# An Antibody Fv Against a TOBE Domain

The binder covered a stretch of β-strand, an adjoining acidic loop and the N-terminus of its target, a TOBE domain-containing protein from Actinomycetota. All structures and binding outcomes here were computed, and none came from an assay.

Target sequence: MRLSARNQLSASVYEVIHGEVMSTVKVRLPDGQHLTAAITKDAAVELDVAAGDEVIVIVKSTEVMIAKPD

Starting Fv: VH: QVQLQESGPGLVKPSETLSLTCTVSGGSIDGHYWSWIRQPPGKGLEWIGYINRFENTNYNPSLKSRVTISVDTAKNQFSLNLNSVTAADTAVYYCARDRKIIAMLKILGFTMDVWGQGTPVTVSS VL: DIVMTQSPLSLPVTPGEPASMSCRSSQSVQSIIGLNLLDWYLQKPGQSPQLLIYLASKRFSGVSDRFSGSGSGTNFTLKISRVEAEDVGVYYCMQSFQGPLTFGPGTKVDIK

Modelled complex:
Amino acid sequence: MRLSARNQLSASVYEVIHGEVMSTVKVRLPDGQHLTAAITKDAAVELDVAAGDEVIVIVKSTEVMIAKPD
Amino acid sequence: QVQLQESGPGLVKPSETLSLTCTVSGGSIDGHYWSWIRQPPGKGLEWIGYINRFENTNYNPSLKSRVTISVDTAKNQFSLNLNSVTAADTAVYYCARDRKIIAMLKILGFTMDVWGQGTPVTVSS
Amino acid sequence: DIVMTQSPLSLPVTPGEPASMSCRSSQSVQSIIGLNLLDWYLQKPGQSPQLLIYLASKRFSGVSDRFSGSGSGTNFTLKISRVEAEDVGVYYCMQSFQGPLTFGPGTKVDIK
């Protein structure tokens, strides 16, 4: 099986917040913008996701939304 | 700001065990992998192995039968034991921090972004 | 094991001029999402190695923009746009795609 990889963004982790079931991983893009990802707590702990980690943010094209600014 | 410092005896007799410790300051053992690397005189770099805070280890197959890497999170240290040394084990030994490259909920690779100063070890009678 | 080779092994340079060196792996170090798990390190005389380039082309924090990395799969290049005296040392490539982690033999850069 091949993964769809059209939207791949390099980022660094700056904060990880562990909830009971899910963990929030906050990442910074090279231009200073940031994104927030939610993954299971088990995955975050197993990978030991930490500030400073390099991550690749993968987003399906159909989940990207565009709006014109006013 | 994160600093690594190797320590241990600089002279080890053949057939004995080489024991080194790397002390991490300015940051935590948690969240990273930690490597040992060595460099024989006038030669290139050889990766020995790594460990994380959960004691997940991986060793170079060339050394696996003789090497143990351990971690002490309370002391913010990790250590190398290399058994049954010979003159071929004479080298400068480095510790390094391995920054994870993560995608698709797995670790794809590592980058050694912080290195210790290195400690020379001579194996001699 | 993935075997890393480098050429040239010795690279005499003139300050102010460009320099280029290559690294080759015995098999692809490219992940299924297209990332190349290939690093470049510089070891200056009497010093420990320091990271220059990771993921084949990304400069590490604080590294001069005179350094650039390129390549994919099995074939990689490090370029110095204008050599300075402080660039003297041995340049190693390293792959982390597959254990064991392996380094190339190094390219020794010296002033002519």

Numbering runs sequentially along each chain rather than by an antibody scheme. Initially, CDR-H3 paired with the backbone of target Glu54 and Ile56, CDR-H1 and CDR-H2 met target Asp48, and CDR-L1 lay against target Leu3 and Ile56. Each design was built from and compared with the best so far, called the incumbent.

## The acidic loop and neighboring strands

The first design combined heavy-chain Arg53→Tyr + Lys100→Arg. Arg53 had formed a salt bridge with target Asp48, while Lys100 had formed one with target Asp53 and hydrogen-bonded to the target backbone at Asp48 and Glu54. Predicted binding dropped sharply. No reliable pose emerged, so disruption of these charge pairs was only a plausible explanation.

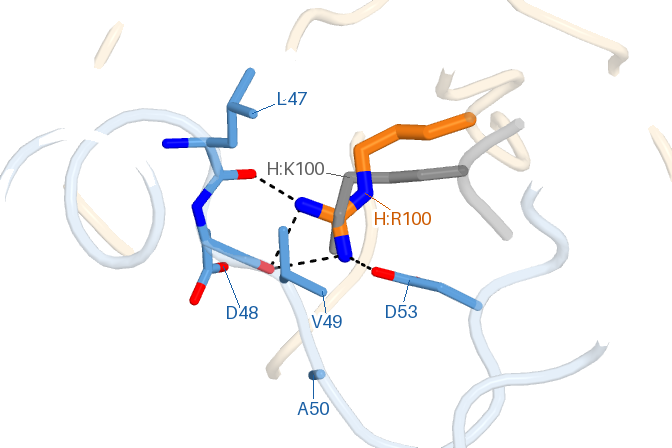
Heavy-chain Lys100→Arg near target Asp48 and Asp53, with the old side chain gray, the new one orange and target residues blue. The close-ups each come from a single predicted structure, whose polar contacts are dashed; the text follows the consensus of the predictions, so the two can differ.

In heavy-chain Asp98→Ser + Leu105→Trp + Thr111→Arg, only Leu105 had made steady contact, against target Ile39 and Ala43. Modelled association was strongly favored over the incumbent, and all three changes were kept. Trp105 spread across target Val25, Ala37, Ile39 and Leu47, Arg111 hydrogen-bonded to the backbone of target Gly52, and Ser98 made no lasting contact. Broader hydrophobic burial and the added bond probably helped, although their contributions could not be separated.

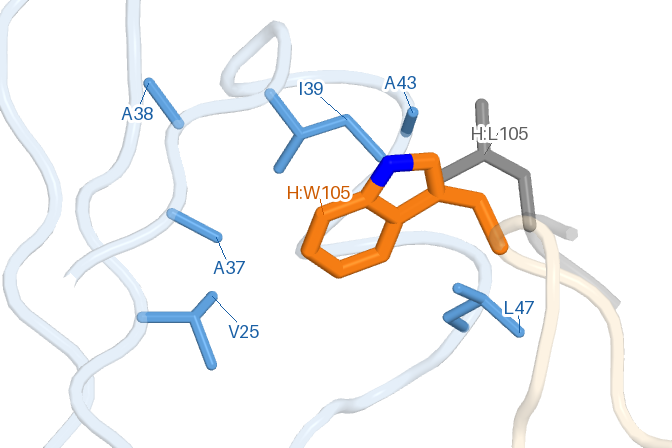
Heavy-chain Leu105→Trp among target Val25, Ala37, Ile39, Ala43 and Leu47.

Light-chain Ser31→Asn + Tyr54→Phe replaced a serine with no steady partner and a framework tyrosine that lay against target Glu54 and hydrogen-bonded to it. The predicted outcome was an improvement in engagement, making this the incumbent. Phe54 kept the packing without the bond, Asn31 found no partner, and heavy-chain Arg99 gained a bond to the backbone of target Ala51. These contacts did not clearly explain the gain.

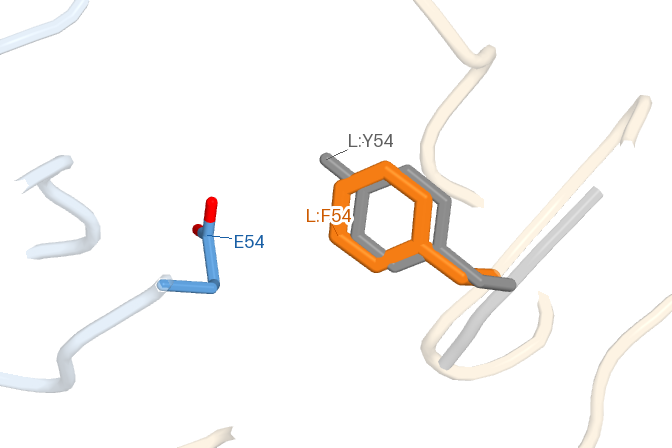
Light-chain Tyr54→Phe beside target Glu54.

## The hydrophobic patches

Light-chain Ile32→Met + Leu55→Gln altered an isoleucine that held target Leu3 through packing and backbone pairing, and a leucine that grazed target Glu54. Introducing the pair lowered computed binding greatly. Met32 retained only the backbone bond. Gln55 hydrogen-bonded to target Glu54, while heavy-chain Lys100 lost its backbone pairing there. Either poorer packing or a disturbed CDR-H3 could have been responsible.

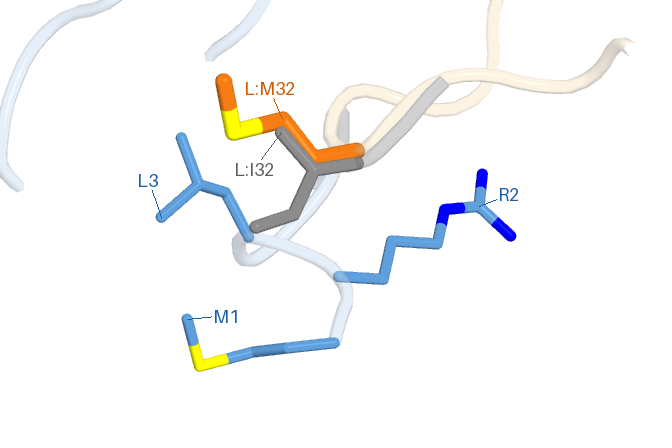
Light-chain Ile32→Met beside target Met1, Arg2 and Leu3.

Heavy-chain Trp105→Gly + Arg111→Phe replaced the ring covering the patch around target Ile39 and the arginine bonded to target Gly52. These changes weakened predicted affinity. Gly105 merely brushed target Leu47, and Phe111 rested on target Glu54. Glycine has no side chain to bury and phenylalanine's ring lacks arginine's hydrogen-bond donors, so both may have contributed.

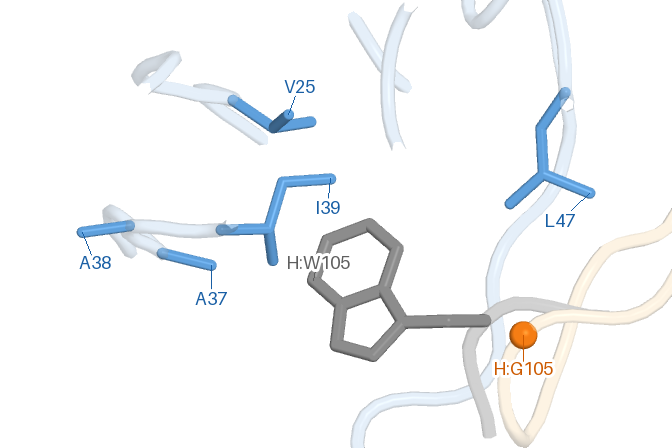
Heavy-chain Trp105→Gly with target Val25, Ala37, Ile39 and Leu47.

Light-chain Ile33→Phe + Gly34→Lys + Phe54→Thr came next. Ile33 had nestled among target Leu3, Ile56 and Ile58, its backbone bonded to target Gln8; Gly34 had grazed target Arg2, and Phe54 had covered target Glu54. Introduced into the incumbent, the changes produced a large loss in modelled binding. Phe33 only skimmed target Gln8 and Ile58, and the other two made no steady contact. The rigid ring may have fitted poorly where a branched side chain had sat.

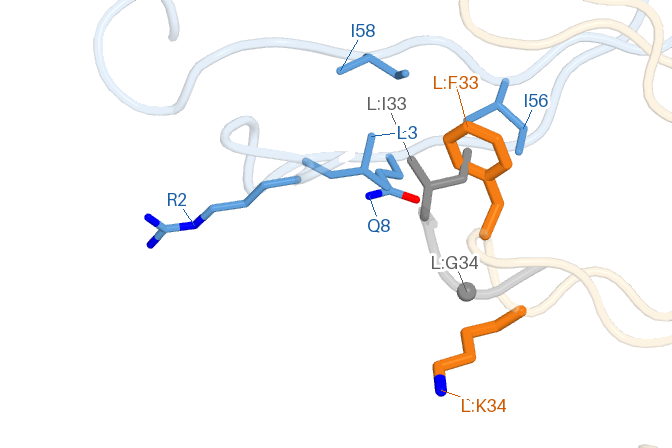
Light-chain Ile33→Phe + Gly34→Lys near target Arg2, Leu3, Gln8, Ile56 and Ile58.

Heavy-chain Asn56→Arg + light-chain Leu35→Val changed an asparagine without a stable contact and a leucine resting on target Ile56. Predicted binding rose, and both changes were carried forward. Val35 preserved the packing, while Arg56 hydrogen-bonded to the backbone of target Glu46. Arginine's reach toward this acidic region was a likely reason, though it was not tested alone.

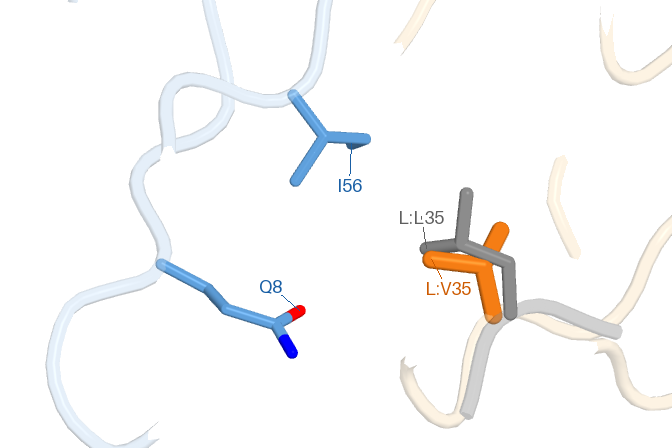
Light-chain Leu35→Val beside target Gln8 and Ile56.

## The target's N-terminus

In heavy-chain Glu55→Gly + light-chain Ile32→Asp, the glutamate had lacked a steady partner, whereas the isoleucine had packed against target Arg2 and Leu3 and paired with the latter's backbone. Computed association was strongly disfavored relative to the incumbent. The complex could not be placed with confidence, but putting a charge against a leucine was plausibly costly.

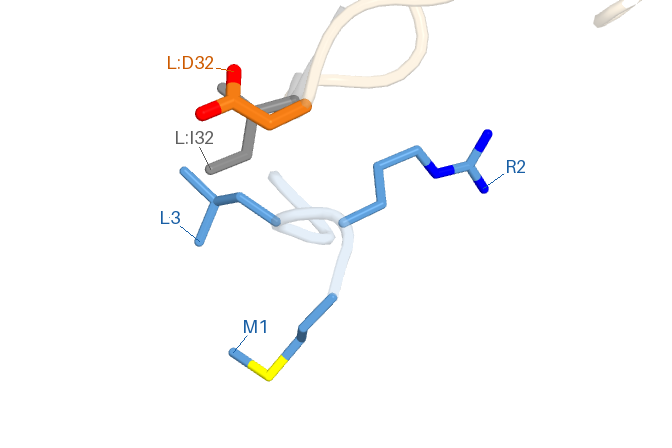
Light-chain Ile32→Asp laid onto the earlier design's pose, beside target Met1, Arg2 and Leu3.

Light-chain Gln30→Glu + Ile32→Asp replaced the same isoleucine along with a glutamine that lightly touched target Arg2. The predicted outcome was a large loss of engagement. Neither acidic residue held the target, and light-chain Ile33 lost its packing against target Ile56. This again suggested that position 32 needed a hydrophobic side chain.

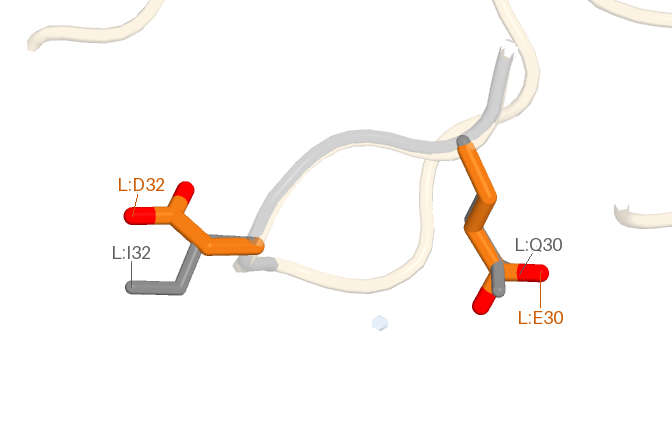
Light-chain Gln30→Glu + Ile32→Asp, with the old binder laid onto the new pose.

Heavy-chain Asp30→Ser + light-chain Gln30→Glu involved residues that had only brushed target Asp48 and Arg2, respectively. Introducing them left expected binding about the same, and the incumbent stayed. Ser30 still grazed target Asp48, while Glu30 formed a salt bridge with target Arg2, perhaps too exposed to add much. Tolerance of Glu30 here pointed to Asp32 as the main liability in the preceding design.

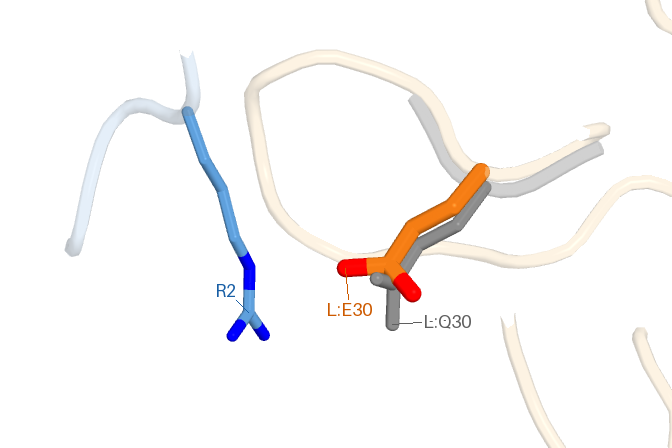
Light-chain Gln30→Glu beside target Arg2.

## The paired strand and its flanks

Another design joined heavy-chain His32→Gln + Arg111→Phe + light-chain Lys58→Arg. His32 had skimmed the target's acidic loop, Arg111 had bonded to target Gly52, and Lys58 had grazed target Ser10 and Glu54. The combination weakened predicted affinity. Gln32 behaved like the histidine, and Arg58 gained hydrogen bonds to target Ser10 and Ser12 and a salt bridge to target Glu54. However, Phe111 gave up the backbone contact, and heavy-chain Trp105 lost target Val25 and Ala37, which apparently outweighed those additions.

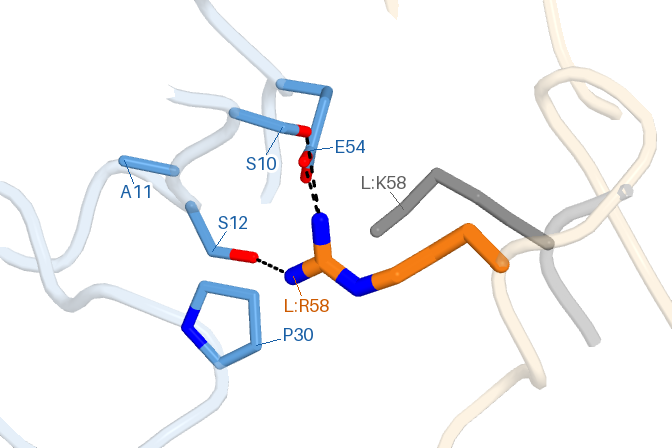
Light-chain Lys58→Arg near target Ser10, Ser12 and Glu54.

Heavy-chain Phe54→Leu + Arg111→Phe + light-chain Ile32→Asp replaced residues that had contacted the target at Asp48, at Gly52, and at Arg2 and Leu3, respectively. Together they produced a loss in computed binding. Leu54 made no steady contact, Phe111 lay on target Glu54, and Asp32 kept only its backbone bond to target Leu3. Each change thus gave up an interaction, though the contacts did not establish why this loss was milder than in the earlier Asp32 designs.

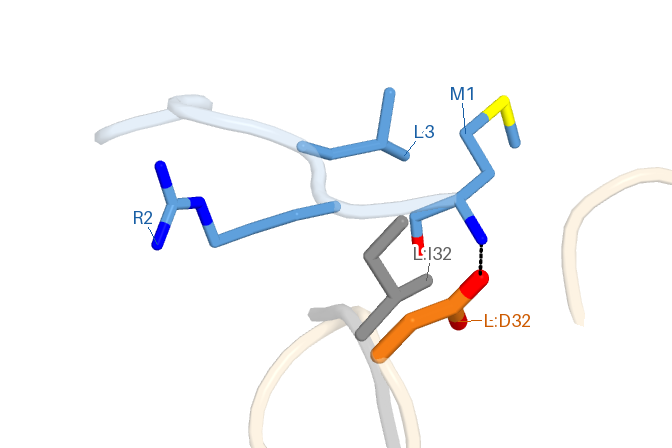
Light-chain Ile32→Asp with target Met1, Arg2 and Leu3.

Heavy-chain Arg56→Trp + Ile102→Glu + light-chain Ile33→Pro followed. Arg56 had bonded to target Glu46; Ile102 had packed against target Leu47 and Asp53 while pairing with the strand's backbone; and Ile33 had contacted target Leu3, Gln8, Ile56 and Ile58. Predicted binding dropped steeply. Without a dependable pose, a buried charge, a lost hydrogen bond and a proline-distorted loop all remained possible causes.

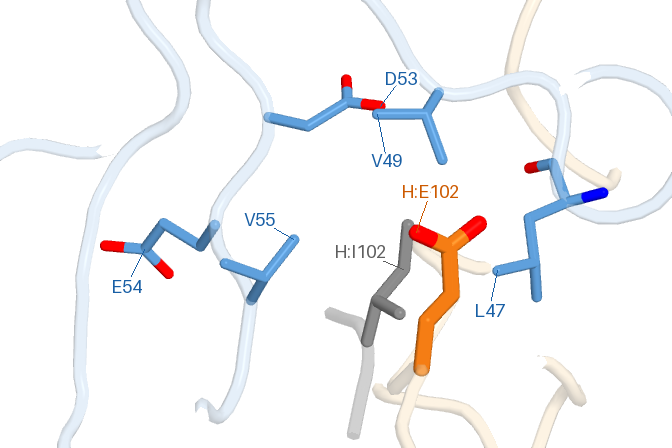
Heavy-chain Ile102→Glu near target Leu47, Val49, Asp53, Glu54 and Val55.

In heavy-chain Asp30→Ser + light-chain Gly99→Glu, the aspartate had grazed target Asp48 and the CDR-L3 glycine had made no lasting contact. Modelled association was on par with the incumbent, which was retained. The replacements were equally peripheral, probably explaining the lack of a clear effect.

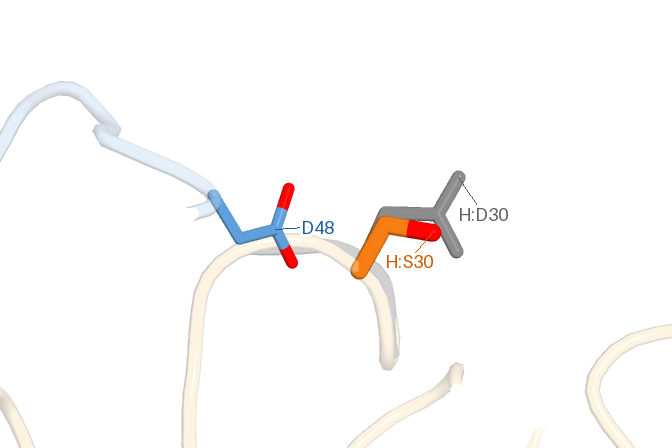
Heavy-chain Asp30→Ser beside target Asp48.

Heavy-chain Lys100→Arg + Ile102→Glu + light-chain Gly34→Gln altered both residues paired with the target strand, including the salt-bridge partner of target Asp53, and a glycine that brushed target Arg2. The predicted outcome was a large loss of engagement, with no trustworthy pose. Glutamate probably suited these hydrophobic and acidic surroundings poorly, but Arg100 had also appeared in a much poorer design, so neither could be singled out.

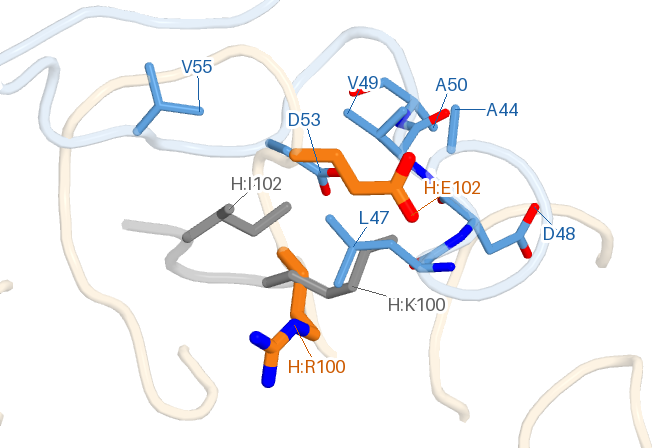
Heavy-chain Lys100→Arg + Ile102→Glu laid onto the earlier design's pose, near target Leu47, Asp48, Asp53 and Val55.

## The whole interface

The best design carried heavy-chain Asn56→Arg + Asp98→Ser + Leu105→Trp + Thr111→Arg and light-chain Ser31→Asn + Leu35→Val + Tyr54→Phe. Its predicted binding was far better than that of the start, and its interface was modelled with confidence.

Final Fv: VH: QVQLQESGPGLVKPSETLSLTCTVSGGSIDGHYWSWIRQPPGKGLEWIGYINRFERTNYNPSLKSRVTISVDTAKNQFSLNLNSVTAADTAVYYCARSRKIIAMWKILGFRMDVWGQGTPVTVSS VL: DIVMTQSPLSLPVTPGEPASMSCRSSQSVQNIIGVNLLDWYLQKPGQSPQLLIFLASKRFSGVSDRFSGSGSGTNFTLKISRVEAEDVGVYYCMQSFQGPLTFGPGTKVDIK

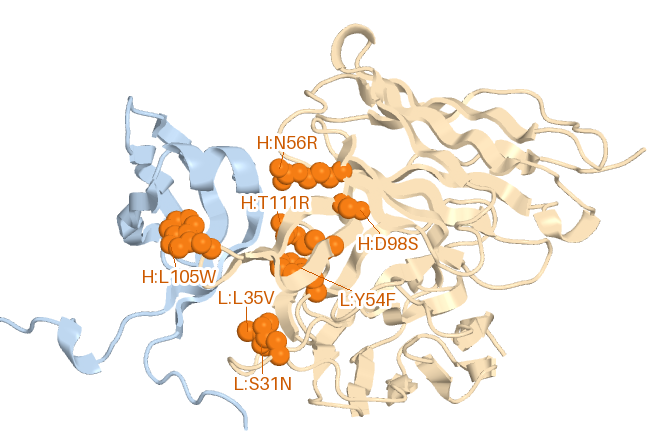
The final complex, with the target pale blue, the binder pale orange and side chains that differ from the start as orange spheres.

The predictions favored a CDR-H3 paired with the target backbone at Glu54 and Ile56, with lysine at heavy-chain 100 facing target Asp53, isoleucine at heavy-chain 102, and a large aromatic at heavy-chain 105 covering target Val25, Ala37 and Ile39. Around this core they favored arginines at heavy-chain 53, 56 and 111, reaching target Asp48 and the backbones of target Glu46 and Gly52. Branched hydrophobic side chains at light-chain 32, 33 and 35 suited target Leu3, Ile56 and Ile58, and phenylalanine at light-chain 54 sat well against target Glu54.

Because changes came in groups, these individual preferences remained inferences. The predictions argued against acidic residues at light-chain 32 or heavy-chain 102, glycine at heavy-chain 105, phenylalanine at heavy-chain 111, arginine at heavy-chain 100, and phenylalanine or proline at light-chain 33. Extra salt bridges at the rim brought no evident gain, and preserving hydrophobic packing and backbone hydrogen bonds appeared to matter more.